Student: The target is a cyclophilin-like domain-containing protein from Coriobacteriia.

Target sequence: MTTIKLVFGNTEVFAQPNDSQTAKAFAEKLPVTIPVGGTGIDFCGRMPFALPYDEADVHSGWVNGDVNYNPHGGWFAVLYGDEEHSGRYGDQVVMGRIEGSELAKVQSLDGDFDLRIELA

Starting antibody Fv: VH: QVQLVQSGAEVKKPGSSVKVSCKASGYTFIYDWSSWVRQAPGQGLEWIGGIFPNNGKANYNAKFQGRVTITVDKSTTTAYMELSSLRSEDTAVYFCARPDHLHSPHELRVWGQGTTVTVSS VL: DIQMTQSPSSLSASVGDRVTITCKASQSVDGYIAWYQQKPGKAPKFLIYAASYRASGVPDRFSGSGSGTDFTLTISSLQPEDFATYFCQQDYSRSSTFGQGTKLEIK

A model of the two together, with the target as the first chain:
Amino acid sequence: MTTIKLVFGNTEVFAQPNDSQTAKAFAEKLPVTIPVGGTGIDFCGRMPFALPYDEADVHSGWVNGDVNYNPHGGWFAVLYGDEEHSGRYGDQVVMGRIEGSELAKVQSLDGDFDLRIELA
Amino acid sequence: QVQLVQSGAEVKKPGSSVKVSCKASGYTFIYDWSSWVRQAPGQGLEWIGGIFPNNGKANYNAKFQGRVTITVDKSTTTAYMELSSLRSEDTAVYFCARPDHLHSPHELRVWGQGTTVTVSS
Amino acid sequence: DIQMTQSPSSLSASVGDRVTITCKASQSVDGYIAWYQQKPGKAPKFLIYAASYRASGVPDRFSGSGSGTDFTLTISSLQPEDFATYFCQQDYSRSSTFGQGTKLEIK
């Protein structure tokens, strides 16, 4: 199984990529460092490269734990909060999901990070 | 439906401060950026800054850093922009706007009506 | 700061004309450009984002293109309601900037 490691300072968080062309292309770009800021419901930053995607995969809303690309806005995001009110936020392409018990690690983080992302 | 209603026009002396309010309705206030832009007479648009109400994260145009403070009152769904040490070149229409987008305070989809601030002696 | 330069600063055109307005960034902004329309005494209206996507409710006579530093807004057949000032905006950096505007007047 392929696993992606997200390094928020001293905290390592593991995610499983999906089988989409977007997730595969993202994995080919790793390792990468993305400056991200926390909003209280996600950590997001500008995706430093364009990724291929299917328009059929572009949707609104998320599930907490989603690791997403926003192709129209050019964002990378780790979504960890408020999924019940997420439905008004479009431009979501899921690339992966944070592993089960790992979500609490992300939810406990606050502030800005130079997020290091690598294959585990 | 979605509305941003700003406070009324202000006339100010140089060296004073102004605080413009922007009352929001018709959407979930705390999960949407509240952004501010100004337009001097006969001039273009200038981005001032924005705030994400949920955690109070604020981004400012460096030109205004040190003179501008953007705040929110979650209970009244109202955003505020305060500009201090006013000069004549601060005379402008000040707009609040919302991007209706989680990640960007800049794609300004909905705008308030504008607040004219005149700085003169 | 990333400076945005529009051209022309003004132009005159007739109903039915095709109009192109350009916007040049002082450094690459990838595709992160928005376009706005503003009529006198009114707040700006959001038209185009990410260089080429139309905002909801914007007629398909408006189109945007470009990448890197050079961008265009095209109105394929001018209507009377299209006479306004148009602004581009870079959404690439955390401190966004606008072009100086292009005034489109009826001939």

Tutor: All structures and outcomes here are predicted rather than measured, so real binding may differ.

Student: I number each chain sequentially, marking heavy H: and light L: and leaving target residues unprefixed. H:D100 forms a salt bridge with R88, and H:S104 rests against W75. Do H:D100->R and H:S104->H make the binder less effective?

Tutor: Yes, it is predicted to be less effective, with no reliable placement on the target. Arginine probably repels R88, and histidine may crowd W75, but their effects cannot be separated.

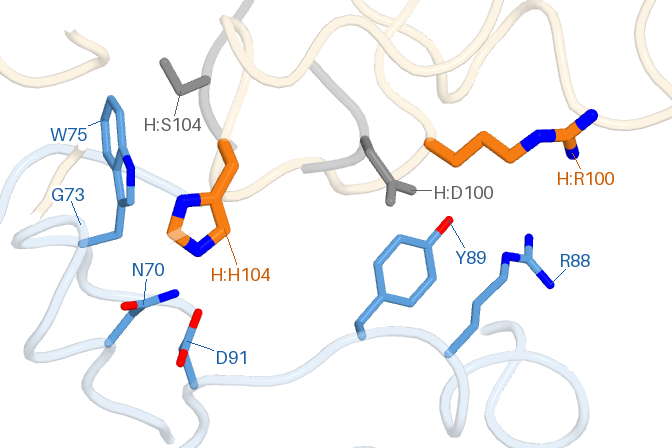
H:D100->R and H:S104->H near R88 and W75, with old side chains gray, new ones orange and target residues blue. Each close-up shows one of several predicted models, with close polar atoms joined by dashes; the text follows the consensus of the predictions, so the two can differ.

Student: H:L102 nestles among I41, D42, W62 and Y89. Would you expect H:L102->W to destabilise the complex?

Tutor: Yes, the complex is likely destabilised. No convincing arrangement emerges, perhaps because tryptophan is too bulky for the space leucine fills.

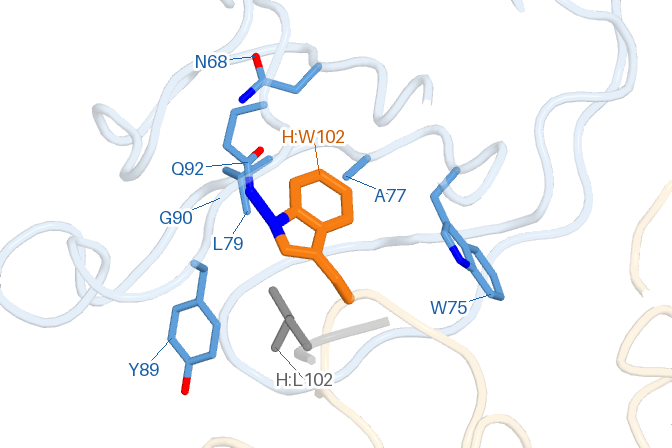
H:L102->W with W75, L79 and Y89.

Student: H:D32 grazes R88 and Y89. In CDR-H3, H:H103 hydrogen-bonds to D42 and N70 and lies against C44 and W75. Should I prioritize a candidate with H:D32->V and H:H103->V?

Tutor: No, deprioritize it; predicted binding falls, and the antibody's placement becomes uncertain. Valine cannot make histidine's side-chain hydrogen bonds, though either change could be responsible.

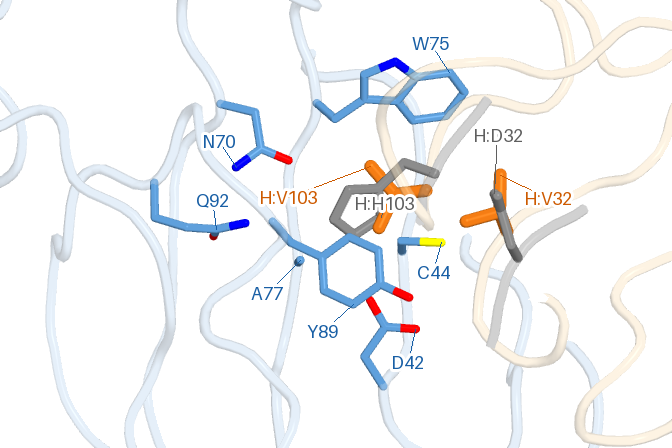
H:D32->V and H:H103->V with D42, N70, W75 and Y89.

Student: H:Y31 touches I41 and D82, and its backbone hydrogen-bonds to Y89, which H:L102 also contacts. True or false: H:Y31->F with H:L102->I would favor binding.

Tutor: False; predicted binding is about the same. Phenylalanine keeps tyrosine's contacts, while isoleucine retains I41, W62 and Y89 but loses D42. Similar size and hydrophobic character probably preserve the fit. Neither change is kept.

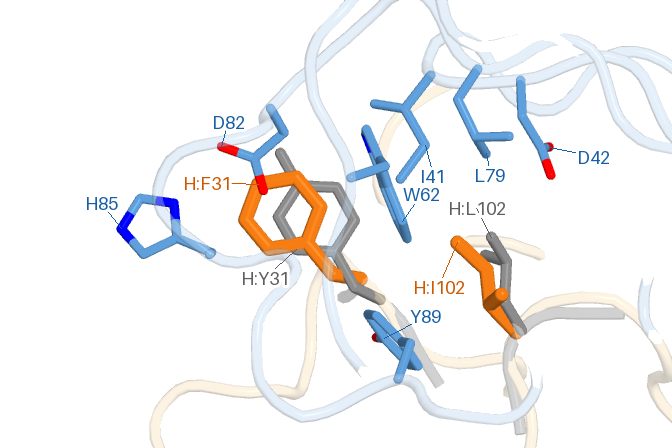
H:Y31->F and H:L102->I with I41, W62, D82 and Y89.

Student: In CDR-L2, L:Y53 leans on the target's H72. Should L:Y53->N go into the affinity-maturation round?

Tutor: It is optional; modelled binding seems unaffected. Asparagine still touches H72 and hydrogen-bonds to its backbone, while L:Y49 also reaches H72. These contacts may offset the missing ring. The starting design remains the parent sequence.

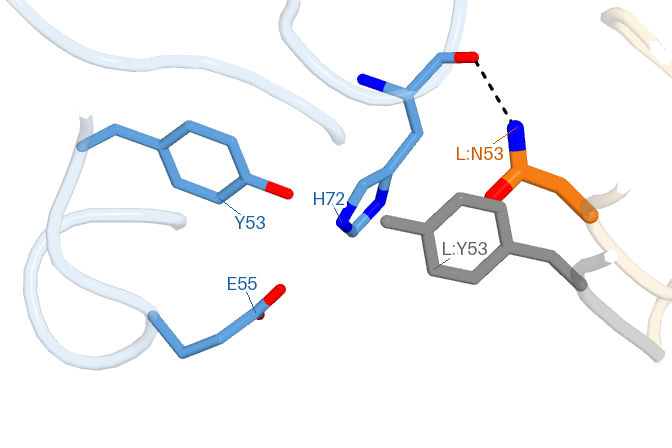
L:Y53->N with the target's Y53, E55 and H72.

Student: In CDR-H2, H:N55 hydrogen-bonds to the G38 backbone and touches T39. Does H:N55->T render the binder less effective?

Tutor: No, it is predicted to be more effective. Threonine bonds to the T39 backbone instead and sits against G40, so its shorter polar side chain may suit this loop better. H:N54 loses its own bond to T39, and H:Y31 trades I41 and D82 for H85 and R88, hydrogen-bonding to H85. The benefit may therefore be partly indirect. This candidate becomes the parent sequence.

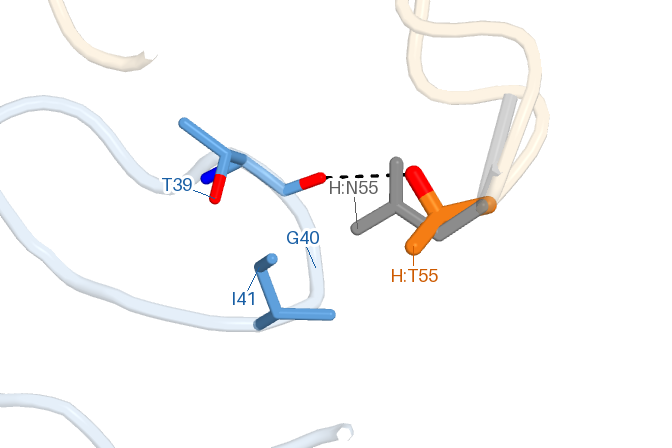
H:N55->T beside T39, G40 and I41, with the old binder overlaid on the new pose.

Student: Would you expect H:H103->V alone, replacing the histidine bonded to D42 and N70, to destabilise the complex?

Tutor: Yes, destabilisation is likely. Valine keeps C44 and W75 but loses the hydrogen bonds. The antibody shifts, and H:Y31 leaves H85 and R88 for I41. Hydrophobic contact alone seems a poor substitute in this partly polar site.

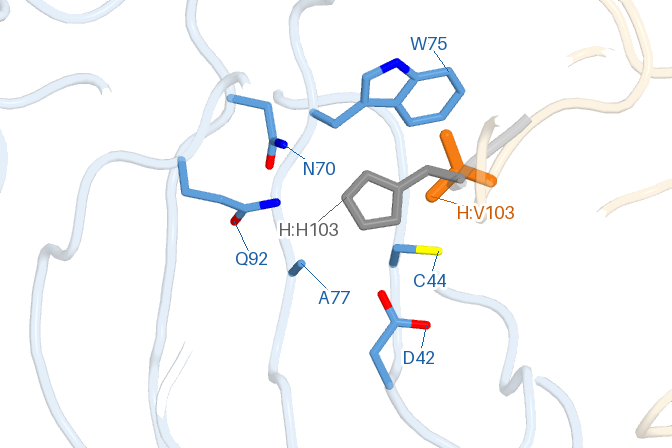
H:H103->V with D42, C44, N70 and W75.

Student: Should I prioritize H:H103->I, at that same site?

Tutor: No; predicted binding falls sharply, and no dependable pose remains. Isoleucine also lacks a polar group for D42 or N70, and its larger branched shape may fit less well.

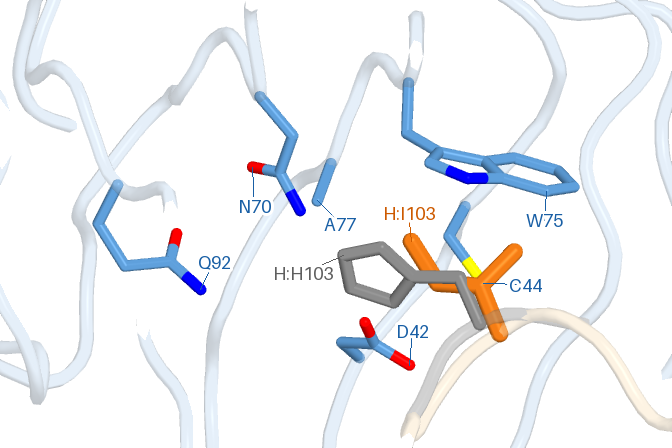
H:H103->I with D42, C44, N70 and W75.

Student: In CDR-L3, L:D91 holds R46 through a salt bridge and a backbone hydrogen bond. True or false: relative to the parent sequence, L:D91->E would favor binding.

Tutor: False; it is expected to disfavor binding. Glutamate hardly engages R46, and heavy-chain contacts also slip, including H:S104 with W75. Since the charge is unchanged, the extra length probably spoils the geometry.

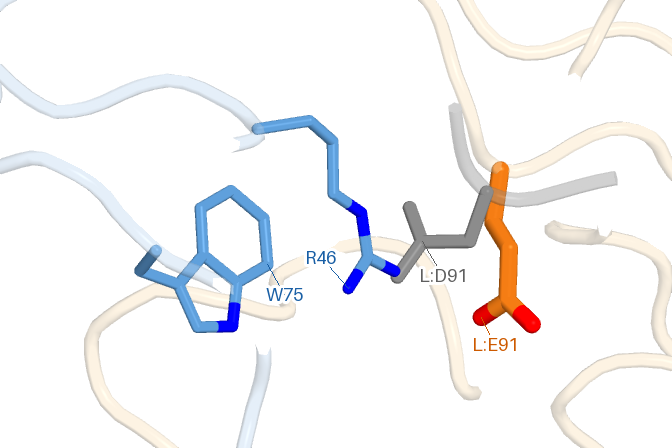
L:D91->E with R46 and W75.

Student: In CDR-L1, L:D30 only brushes P48. Should L:D30->Y go into the affinity-maturation round?

Tutor: Yes; it seems to boost predicted binding greatly. Tyrosine settles against P48, plausibly because an aromatic face suits proline's nonpolar ring. L:Y92 gains contact with R46 and L:R94 with P35, although H:L102 swaps W62 for T39 and H:H103 loses its bond to N70. The change joins H:N55->T in the parent sequence.

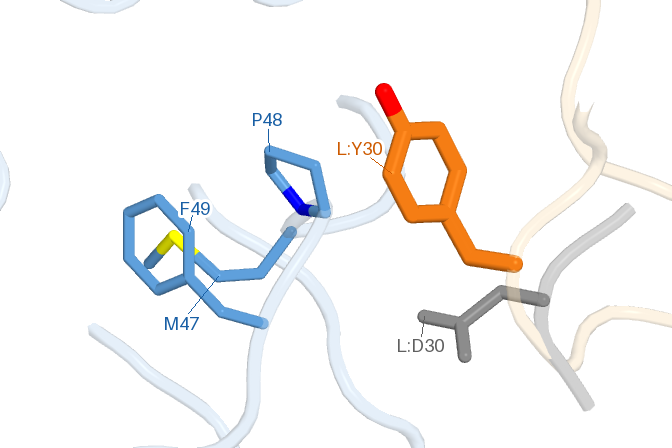
L:D30->Y with M47, P48 and F49.

Student: L:Y92 now touches P35 and R46, and L:R94 touches P35 and D112. Do L:Y92->D and L:R94->S make the binder less effective?

Tutor: Yes, far less effective in the prediction. Neither new residue maintains contact with the target, and the antibody moves. The shorter side chains probably cannot reach across this surface, though neither change can be blamed alone.

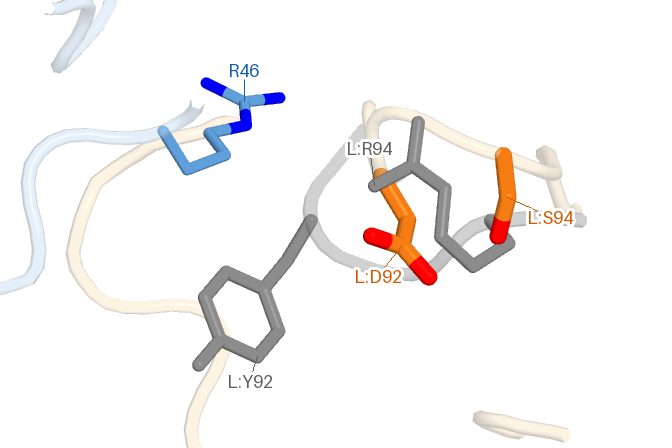
L:Y92->D and L:R94->S near R46, with the old binder overlaid on the new pose.

Student: H:Y31 lies against H85, R88 and Y89, while H:E107 forms a salt bridge with R46. Would you expect H:Y31->L with H:E107->Y to destabilise the complex?

Tutor: Yes, it is likely to be greatly destabilised. Leucine finds no lasting contact, and the new tyrosine touches R46 without pairing with its charge. Losing the ring at H:31, the salt bridge, or both could explain this.

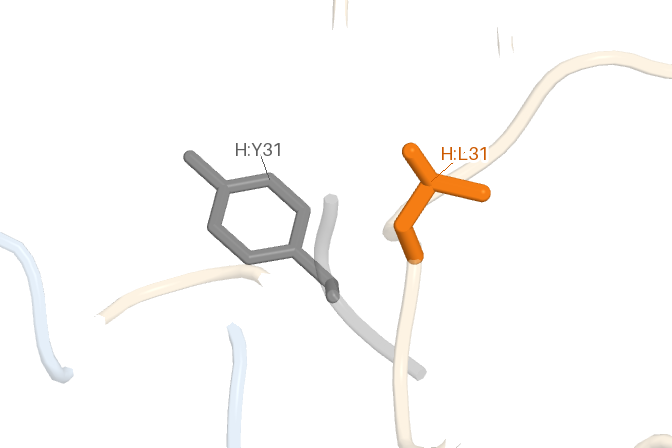
H:Y31->L, with the old binder overlaid on the new pose and no target residue near enough to draw.

Student: Should I prioritize L:Y92->W, replacing the ring against P35 and R46?

Tutor: There is no particular reason to; predicted binding is essentially unchanged. Tryptophan keeps those contacts and adds P48, suggesting that tyrosine already covers the useful surface. The parent sequence retains L:Y92.

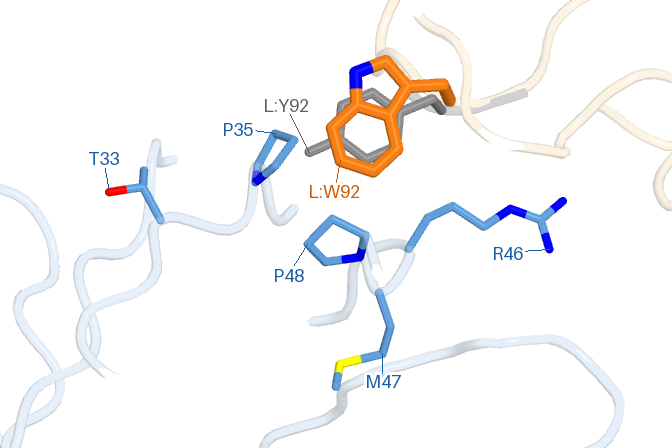
L:Y92->W with P35, R46 and P48.

Student: In CDR-H1, H:T28 scarcely reaches R88, while H:Y31 meets H85, R88 and Y89. True or false: H:T28->D with H:Y31->F would favor binding.

Tutor: True, according to the prediction. Aspartate forms a salt bridge with R88, while phenylalanine stays against H85 and R88 and bonds through its backbone to Y89. H:L102 returns from T39 to W62, and H:H103 regains its bond to N70. The charge pairing is a plausible contributor, but neither change is tested alone. Both are kept.

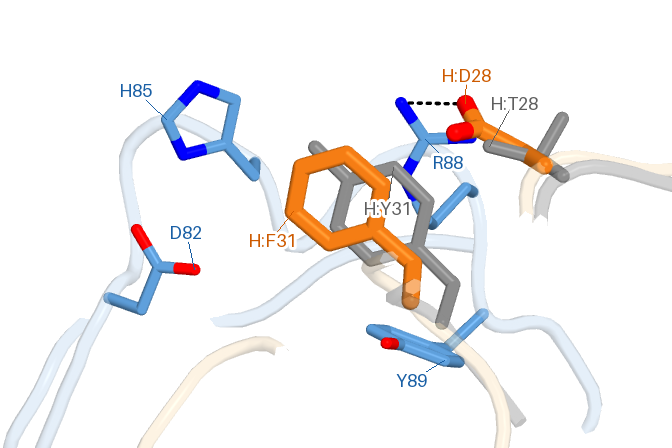
H:T28->D and H:Y31->F with H85, R88 and Y89.

Student: Which candidate is best overall?

Tutor: The one carrying H:T28->D, H:Y31->F, H:N55->T and L:D30->Y. It is predicted to bind far better than the starting design, with a confidently modelled interface.

Final sequence: VH: QVQLVQSGAEVKKPGSSVKVSCKASGYDFIFDWSSWVRQAPGQGLEWIGGIFPNTGKANYNAKFQGRVTITVDKSTTTAYMELSSLRSEDTAVYFCARPDHLHSPHELRVWGQGTTVTVSS VL: DIQMTQSPSSLSASVGDRVTITCKASQSVYGYIAWYQQKPGKAPKFLIYAASYRASGVPDRFSGSGSGTDFTLTISSLQPEDFATYFCQQDYSRSSTFGQGTKLEIK

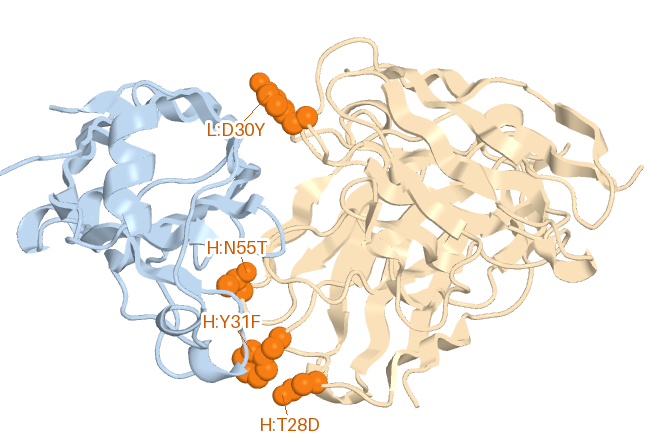
The whole final complex, with the target pale blue, the binder pale orange and side chains that differ from the start as orange spheres.

Student: What does this target want from a binder?

Tutor: The predictions favor acids facing its arginines: H:D28 at R88, and L:D91 and H:E107 at R46. They favor aromatic rings at L:30 against P48, at L:92 against P35 and R46, and at H:31 against H85 and R88. In CDR-H3, they favor a medium-sized hydrophobic residue at H:102 and histidine at H:103, which combines packing with hydrogen bonding. Threonine at H:55 suits the backbone around T39.

They argue against tryptophan at H:102, valine or isoleucine at H:103, and a longer acid at L:91. Less certainly, because the changes come in pairs, they discourage a positive charge at H:100 with more bulk at H:104, shortening L:Y92 and L:R94, and giving up the H:31 ring along with the H:107 acid.